Designing a nanobody against SKP1-like protein 7

The target is SKP1-like protein 7 from Arabidopsis thaliana.

Target sequence: MSTKKIMLKSSDGKMFEIEEETARQCQTIAHMIEAECTDNVIPVSNVTSEILEMVIEYCNKHHVDAANPCSDEDLKKWDKEFMEKDQYTIFHLMNAAYDLHIKSLLALAYQTVADMVNDNKWAFE

Starting nanobody, numbered sequentially rather than by an antibody scheme: EVQLVESGGGVVQPGGSLRLSCAASGFTISRYILYWYRQAAGIERELIASIFNPGLTYYVDSVKGRFTISRDNSENTMYLQMNSLRAEDTGLYYCAALDPRRGGPFDEDDLDYWGQGTLVTVSS

In silico complex, binder last:
Amino acid sequence: MSTKKIMLKSSDGKMFEIEEETARQCQTIAHMIEAECTDNVIPVSNVTSEILEMVIEYCNKHHVDAANPCSDEDLKKWDKEFMEKDQYTIFHLMNAAYDLHIKSLLALAYQTVADMVNDNKWAFE
Amino acid sequence: EVQLVESGGGVVQPGGSLRLSCAASGFTISRYILYWYRQAAGIERELIASIFNPGLTYYVDSVKGRFTISRDNSENTMYLQMNSLRAEDTGLYYCAALDPRRGGPFDEDDLDYWGQGTLVTVSS
Repeated sequence: MSTKKIMLKSSDGKMFEIEEETARQCQTIAHMIEAECTDNVIPVSNVTSEILEMVIEYCNKHHVDAANPCSDEDLKKWDKEFMEKDQYTIFHLMNAAYDLHIKSLLALAYQTVADMVNDNKWAFE
Repeated sequence: EVQLVESGGGVVQPGGSLRLSCAASGFTISRYILYWYRQAAGIERELIASIFNPGLTYYVDSVKGRFTISRDNSENTMYLQMNSLRAEDTGLYYCAALDPRRGGPFDEDDLDYWGQGTLVTVSS
């Protein structure tokens, strides 16, 4: 039993190594793995390296492992701290989550935007 | 009644340009996230560009550098300038809007308002 790793290539060409099981949380990437590619390099179009790094951090934290369960309370606190980012970053995380079909990150991003707008912390102009 | 109405589609040769408009009525676009989607025959509708404000735009790689999304809140209208058009750009182009105050999880078609689409055909 070996932990299989894959490489993700951002839209600006940077390479990130991730556990295959964690990457399968992204429906788009899971499709690419199922369609088989010969060299284990999965291009992640539309997502820059800066944003992809954050997506990977989120996916790593949210990877469910029966040996290391995380409480719902701890995960919610982590999510709140993870989303302490500027408007630019949250907007692009939202678009990346949509593109990669990461429903939990997409929901988190939408709620964060809603909270910021309702708190008058979001610039419209 | 709330509407989004796209216009500006048509037939153009490869390398050509078109400008699409999305006029809103029944609501004001100024505090909405605005989107352009396209759908080619036999393919699921895909997001191609979005705009929150003039300095906060997003483009998928396939259109980046060729398409420009913009909004004119005084005319309650969004635009998509499409340059260097390719055959692969052929499809129905939809505009959509989301009230960012709503929050919550979305499926792909769970935006607040959608237009009817305007057809763009790029043929040699």

All structures and outcomes here are computed predictions, and none is a measurement.

1. What does I29F do in the binder's CDR1, where the isoleucine has no lasting contact with the target? Predicted binding is essentially unchanged, so the starting design remains the incumbent, the best so far. The phenylalanine finds no steady partner either, which probably explains why the larger side chain adds nothing.

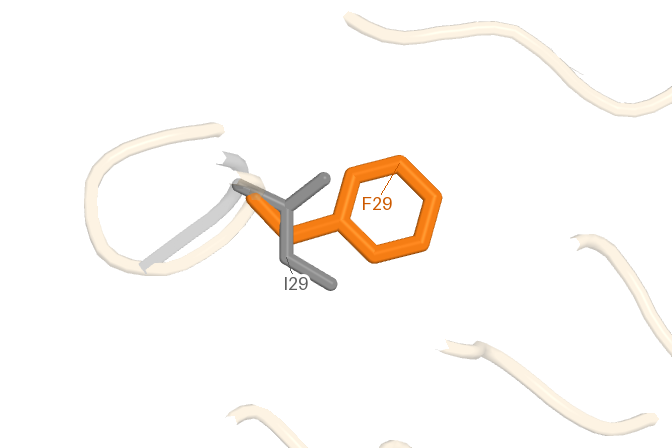
I29F, with the old side chain gray and the new one orange; target residues, blue in close-ups, are too distant to appear here. The close-ups each come from a single predicted structure, whose polar contacts are dashed; only those that persist from model to model count as bonds in the text.

2. Binder S30 only grazes target F124, so what comes of S30F? Predicted affinity holds about level, and the serine stays. The nanobody adopts a different pose in which F30 brushes target Y98, apparently trading one marginal contact for another.

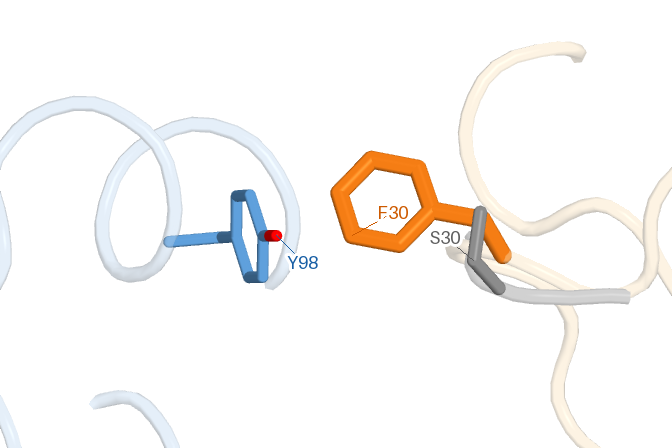
S30F with target Y98, the old binder overlaid on the new pose.

3. How does R31W/N53L/R101Y fare? Binder R31 rests on target F124, and R101 on target V117. Binder N53 hydrogen-bonds to the backbone of target A123 and lies against F124 and E125. The mutant comes out far behind in the prediction and is dropped. It has no reliable placement on the target. Leucine cannot make the asparagine's side-chain hydrogen bond, which may contribute, but the substitutions are not tested separately here.

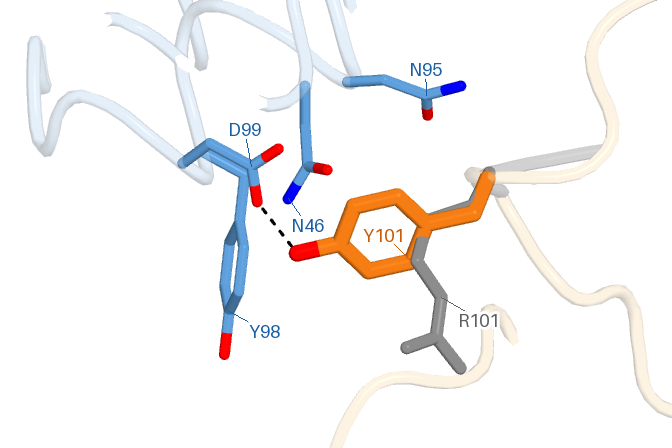
R101Y with target N46, N95, Y98 and D99, the old binder overlaid on the new pose.

4. What happens with L56Y, at a CDR2 leucine that sits against the target's helical residues Q87, Y88 and F91? Predicted affinity decreases, and the leucine is retained. The tyrosine touches the same residues, but contacts shift elsewhere: binder S50 gains a hydrogen bond to target N95, while binder Y58 loses target H92. The larger ring may disturb the fit of its neighbours without finding new partners itself.

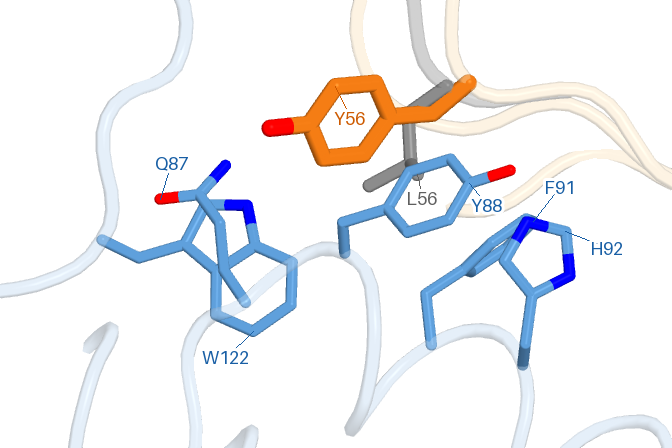
L56Y among target Q87, Y88, F91, H92 and W122.

5. In CDR3, E108 makes only faint contact with target Y98; what does E108W change? Predicted affinity rises slightly, and this mutant becomes the incumbent. The tryptophan lies against target Y98, H101, K103 and L106. Its broad ring probably covers surface that the glutamate leaves exposed.

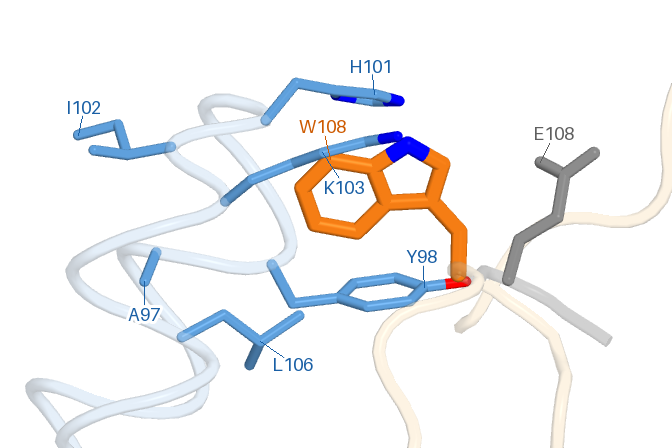
E108W with target residues including Y98, H101, K103 and L106.

6. What is the effect of S50M/Y58T/G103I? Binder Y58 leans on target F91 and N95, which binder S50 just reaches, while binder G103 skims target Y110, Q111 and A114. Predicted binding is greatly reduced, and the incumbent stands. No dependable pose emerges. Loss of the tyrosine ring, crowding at position 50 or a stiffer CDR3 could each be responsible.

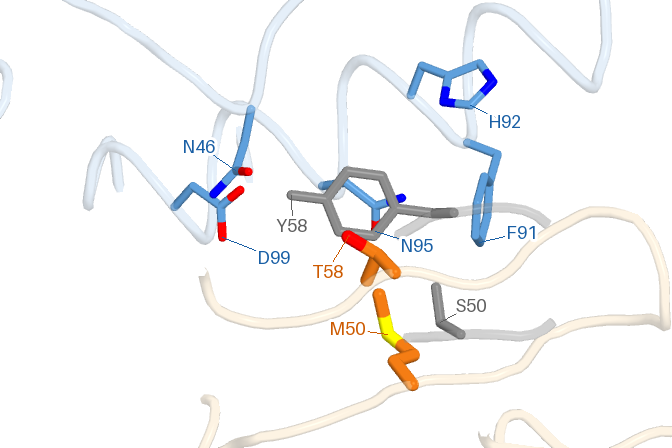
Y58T and S50M with target N46, F91, H92, N95 and D99.

7. Does R31N matter, given that the binder's arginine lies against target F124? The mutant comes out about even in the prediction and is not kept. The shorter, neutral asparagine still reaches F124, suggesting that this contact needs neither the length nor the charge of arginine.

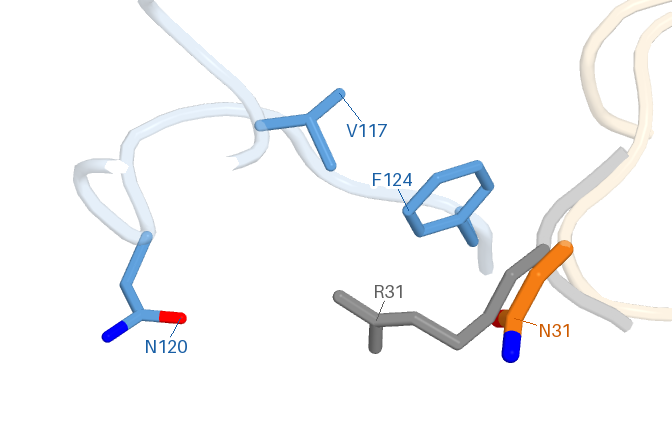
R31N with target V117, N120 and F124.

8. Where does S50V/P100Q/P105M lead? Binder S50 lightly touches target F91 and N95. In CDR3, P100 sits against target V117 and F124, and P105 against target Y110. Predicted affinity falls sharply, so the incumbent stays. The mutant's position is too uncertain for its contacts to be read. Prolines restrict the backbone, so replacing them may loosen CDR3, though the valine could also be at fault.

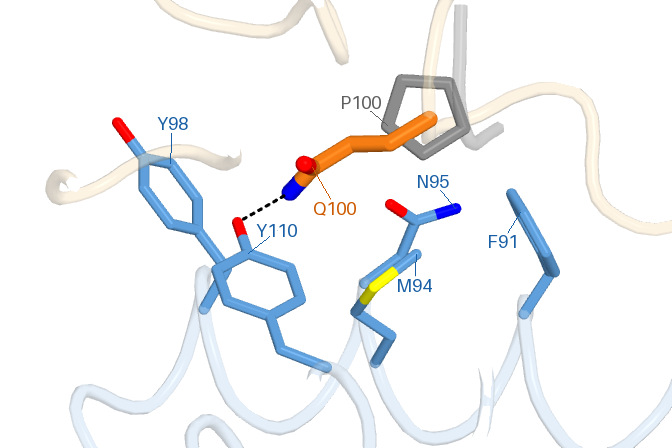
P100Q with target F91, M94, N95, Y98 and Y110, the old binder overlaid on the new pose.

9. What if P105Y alone replaces the CDR3 proline that rests on target Y110? Predicted binding is about the same, and the proline is retained. The tyrosine only brushes target K103 and A107. Binder R102 gains a hydrogen bond to target Y110, and binder P100 a backbone one to target A114, while binder W108 loses target L106. These shifts may roughly cancel.

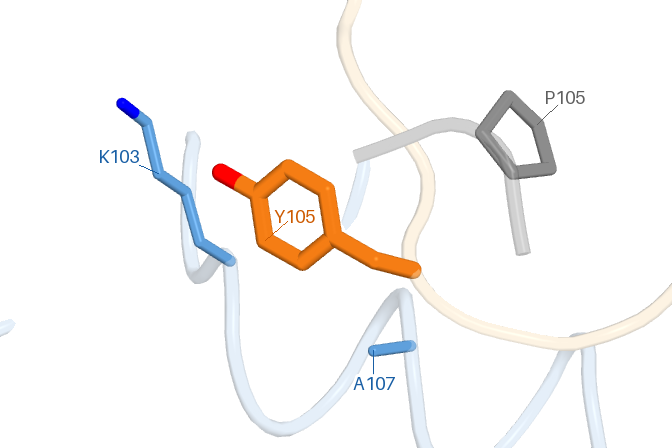
P105Y with target K103 and A107, the old binder overlaid on the new pose.

10. How does R31Y/I51M/Y58L compare with the incumbent? Binder R31 contacts target F124, I51 scarcely reaches target F91, and Y58 rests on target F91 and N95. The mutant comes out far behind in the prediction and is set aside. Its pose cannot be trusted. Like mutant 6, it removes Y58, which hints that this ring matters, although neither mutant isolates it.

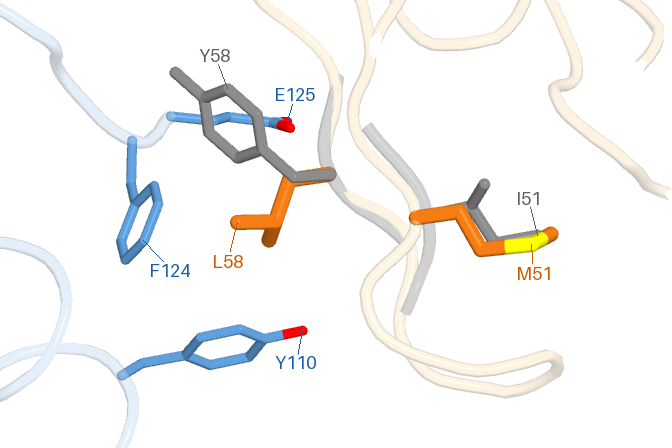
Y58L and I51M with target Y110, F124 and E125, the old binder overlaid on the new pose.

11. What does R31W do by itself, in place of the arginine beside target F124? Predicted affinity hardly moves, and the incumbent is unchanged. The tryptophan keeps F124 and also reaches target V117, to no evident benefit. Its tolerance here suggests that mutant 3 suffers from its other substitutions or from their combination.

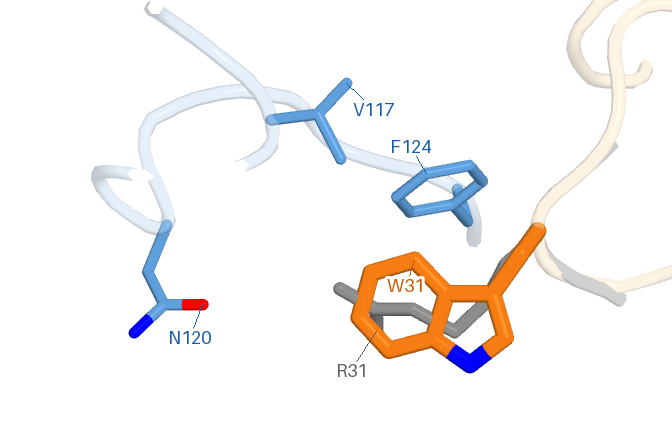
R31W with target V117, N120 and F124.

12. What follows from G55R/L98D/L111F? Binder L98 lies against target Y110, whereas G55 in CDR2 and L111 in CDR3 have no stable target contact. Predicted binding is improved, and the mutant, still carrying W108, becomes the incumbent. D98 keeps the contact with target Y110 and adds a hydrogen bond, as suits a carboxylate near a tyrosine hydroxyl. Binder P100 gains target Y110 and V113 but loses V117. The new bond is a plausible cause, yet binder R55 and F111, though without steady partners, could help by shaping the loops.

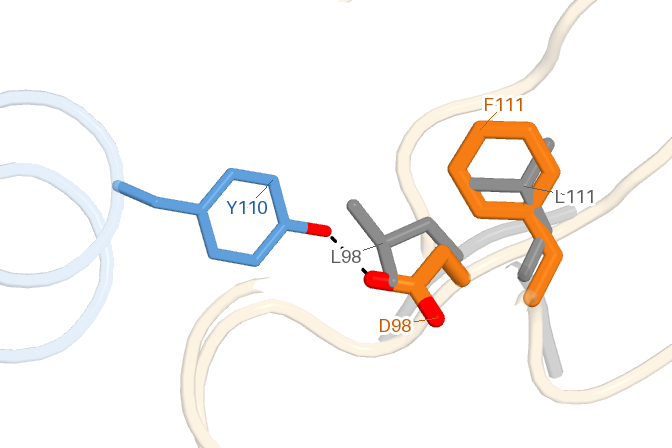
L98D and L111F with target Y110.

13. How does R31N behave in this new incumbent, where the arginine still meets target F124? Predicted binding is again effectively unchanged, and R31 stays. The asparagine preserves the F124 contact, which seems to be enough. Binder Y35 gains a hydrogen bond to target Y110, perhaps offset by lost contacts at binder F52 and N53.

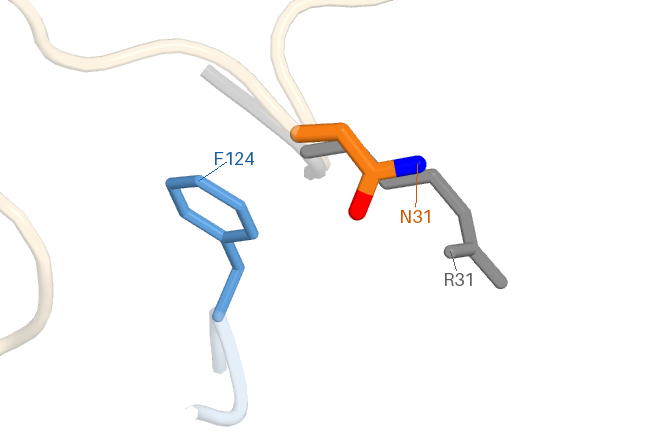
R31N beside target F124.

14. And what of R31L, at the same arginine next to target F124? Predicted affinity falls, and the substitution is discarded. Leucine also touches F124, while binder F52 and L56 lose target Q87 and binder D107 gains a salt bridge to target K103. Since both asparagine and tryptophan are tolerated in earlier mutants, the contacts offer no clear explanation.

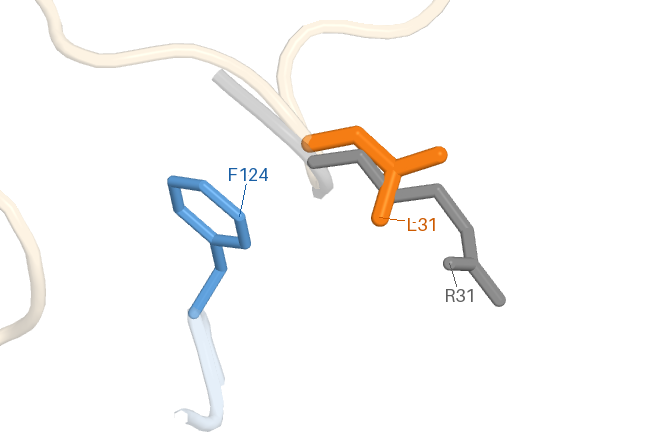
R31L beside target F124.

15. What happens when W108E restores the original glutamate, removing a ring that now rests on target Y98 and L106? The mutant comes out slightly ahead in the prediction and takes over as incumbent. E108 now lies against target Y98 and hydrogen-bonds to it, where at the start it hardly made contact. The substitutions of mutant 12 may position the glutamate better, though the margin is small both here and in mutant 5.

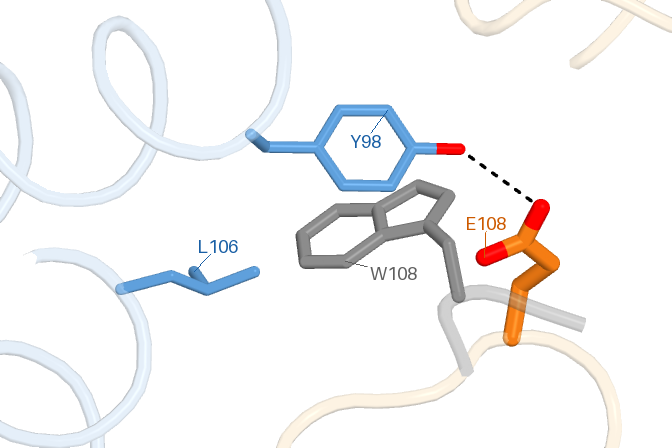
W108E with target Y98 and L106.

16. With binder P105 now only grazing target Y110, what does P105Y do? Predicted affinity decreases steeply, and the proline stays. The tyrosine settles on target A107. Although some contacts form elsewhere, binder Y37 loses its hydrogen bond to target Y98, and binder I33 and F52 lose target F124 and Q87, respectively. The same substitution is neutral in mutant 9, so the present CDR3 may be less able to accommodate it without displacing the rest of the binder.

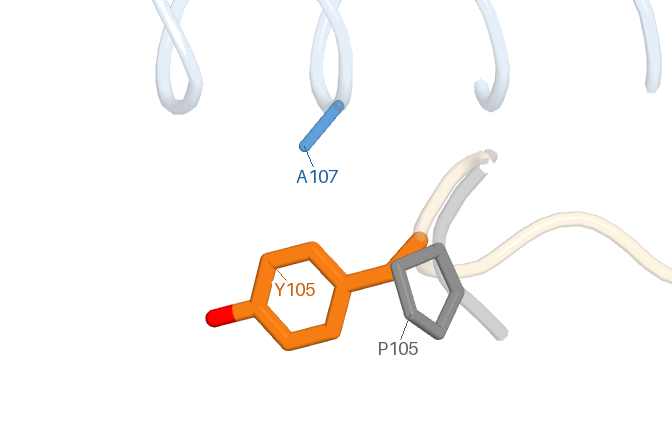
P105Y beside target A107.

17. What does F52L do to a CDR2 ring nestled among target Q87, F91, V113, W122 and F124? Predicted binding is reduced, so the phenylalanine is kept. Leucine holds target F91 and W122 and reaches V117, but gives up Q87, V113 and F124. The smaller side chain probably fills this largely aromatic patch less well.

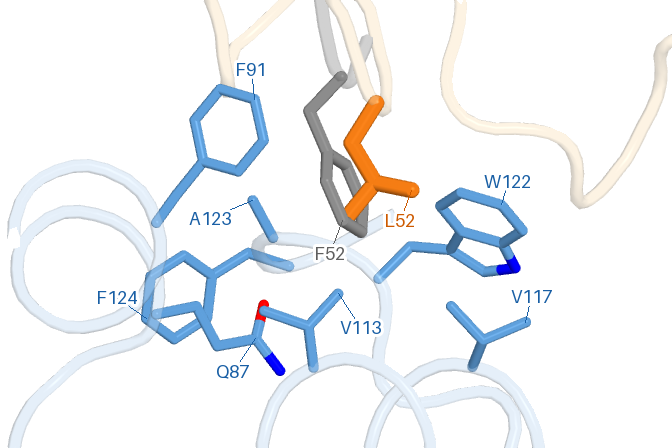
F52L among target Q87, F91, V113, V117, W122, A123 and F124.

18. How does I33L/G104R/P105Y turn out? Binder I33 rests on target F124, while G104 and P105 just skim target Y110. The mutant comes out behind in the prediction and is not adopted. L33 only brushes target Y110, V113 and F124, R104 grazes target Y110 and Q111, and Y105 lies on target A107. As in mutant 16, binder Y37 loses its bond to target Y98, so P105Y may contribute, but its share cannot be separated.

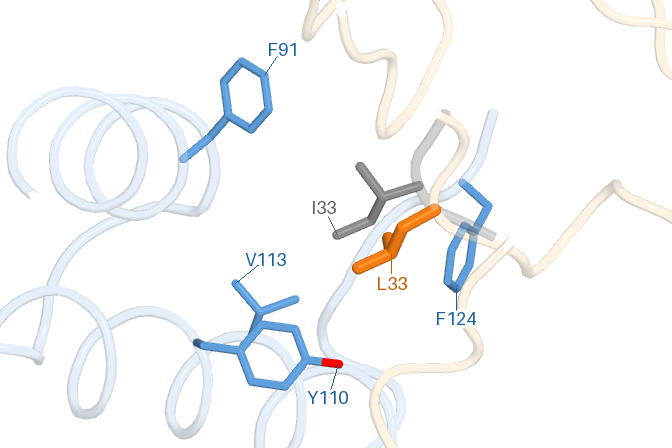
I33L with target F91, Y110, V113 and F124.

The best design overall is mutant 15, which comes out far ahead of the starting nanobody in the prediction. It differs from the start by G55R/L98D/L111F, position 108 having returned to glutamate.

Final sequence: EVQLVESGGGVVQPGGSLRLSCAASGFTISRYILYWYRQAAGIERELIASIFNPRLTYYVDSVKGRFTISRDNSENTMYLQMNSLRAEDTGLYYCAADDPRRGGPFDEDDFDYWGQGTLVTVSS

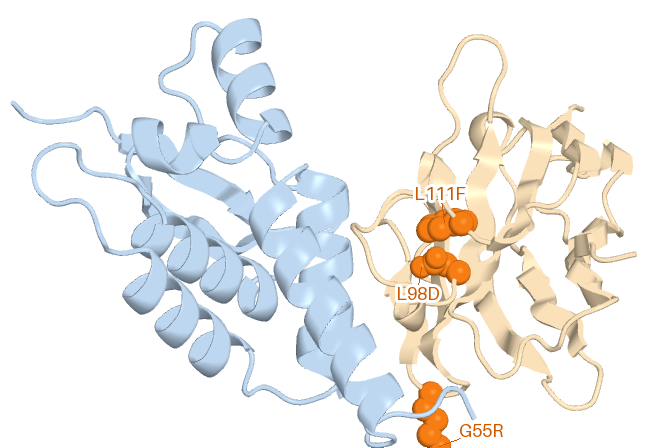
The final complex, with the target pale blue, the binder pale orange and the side chains of G55R/L98D/L111F as orange spheres.

The predictions favor a binder that covers the target's aromatic and other nonpolar side chains and offers hydrogen bonds to its tyrosines. In CDR2, phenylalanine at 52 suits the patch around target F91, V113, W122 and F124, while leucine at 56 does better than tyrosine against target Q87, Y88 and F91. Binder Y58 rests on target H92 and N95, and the small, polar S50 hydrogen-bonds to that asparagine.

In CDR3, the favored design offers aspartate at 98 to target Y110, a substitution tested only together with R55 and F111. Binder P100 and F106 supply nonpolar surface around the same tyrosine. Target Y98 hydrogen-bonds with binder E108 and framework Y37, and framework D61 bonds to target N46, although positions 37, 61 and 106 are never varied.

The predictions give no reward for larger aromatic side chains at binder positions 29 to 31. They disfavor leucine at 31 or 52, tyrosine at 56 and, in the final background, tyrosine at 105. They also argue for caution in replacing binder N53, Y58 or P100, though that evidence comes only from combined substitutions.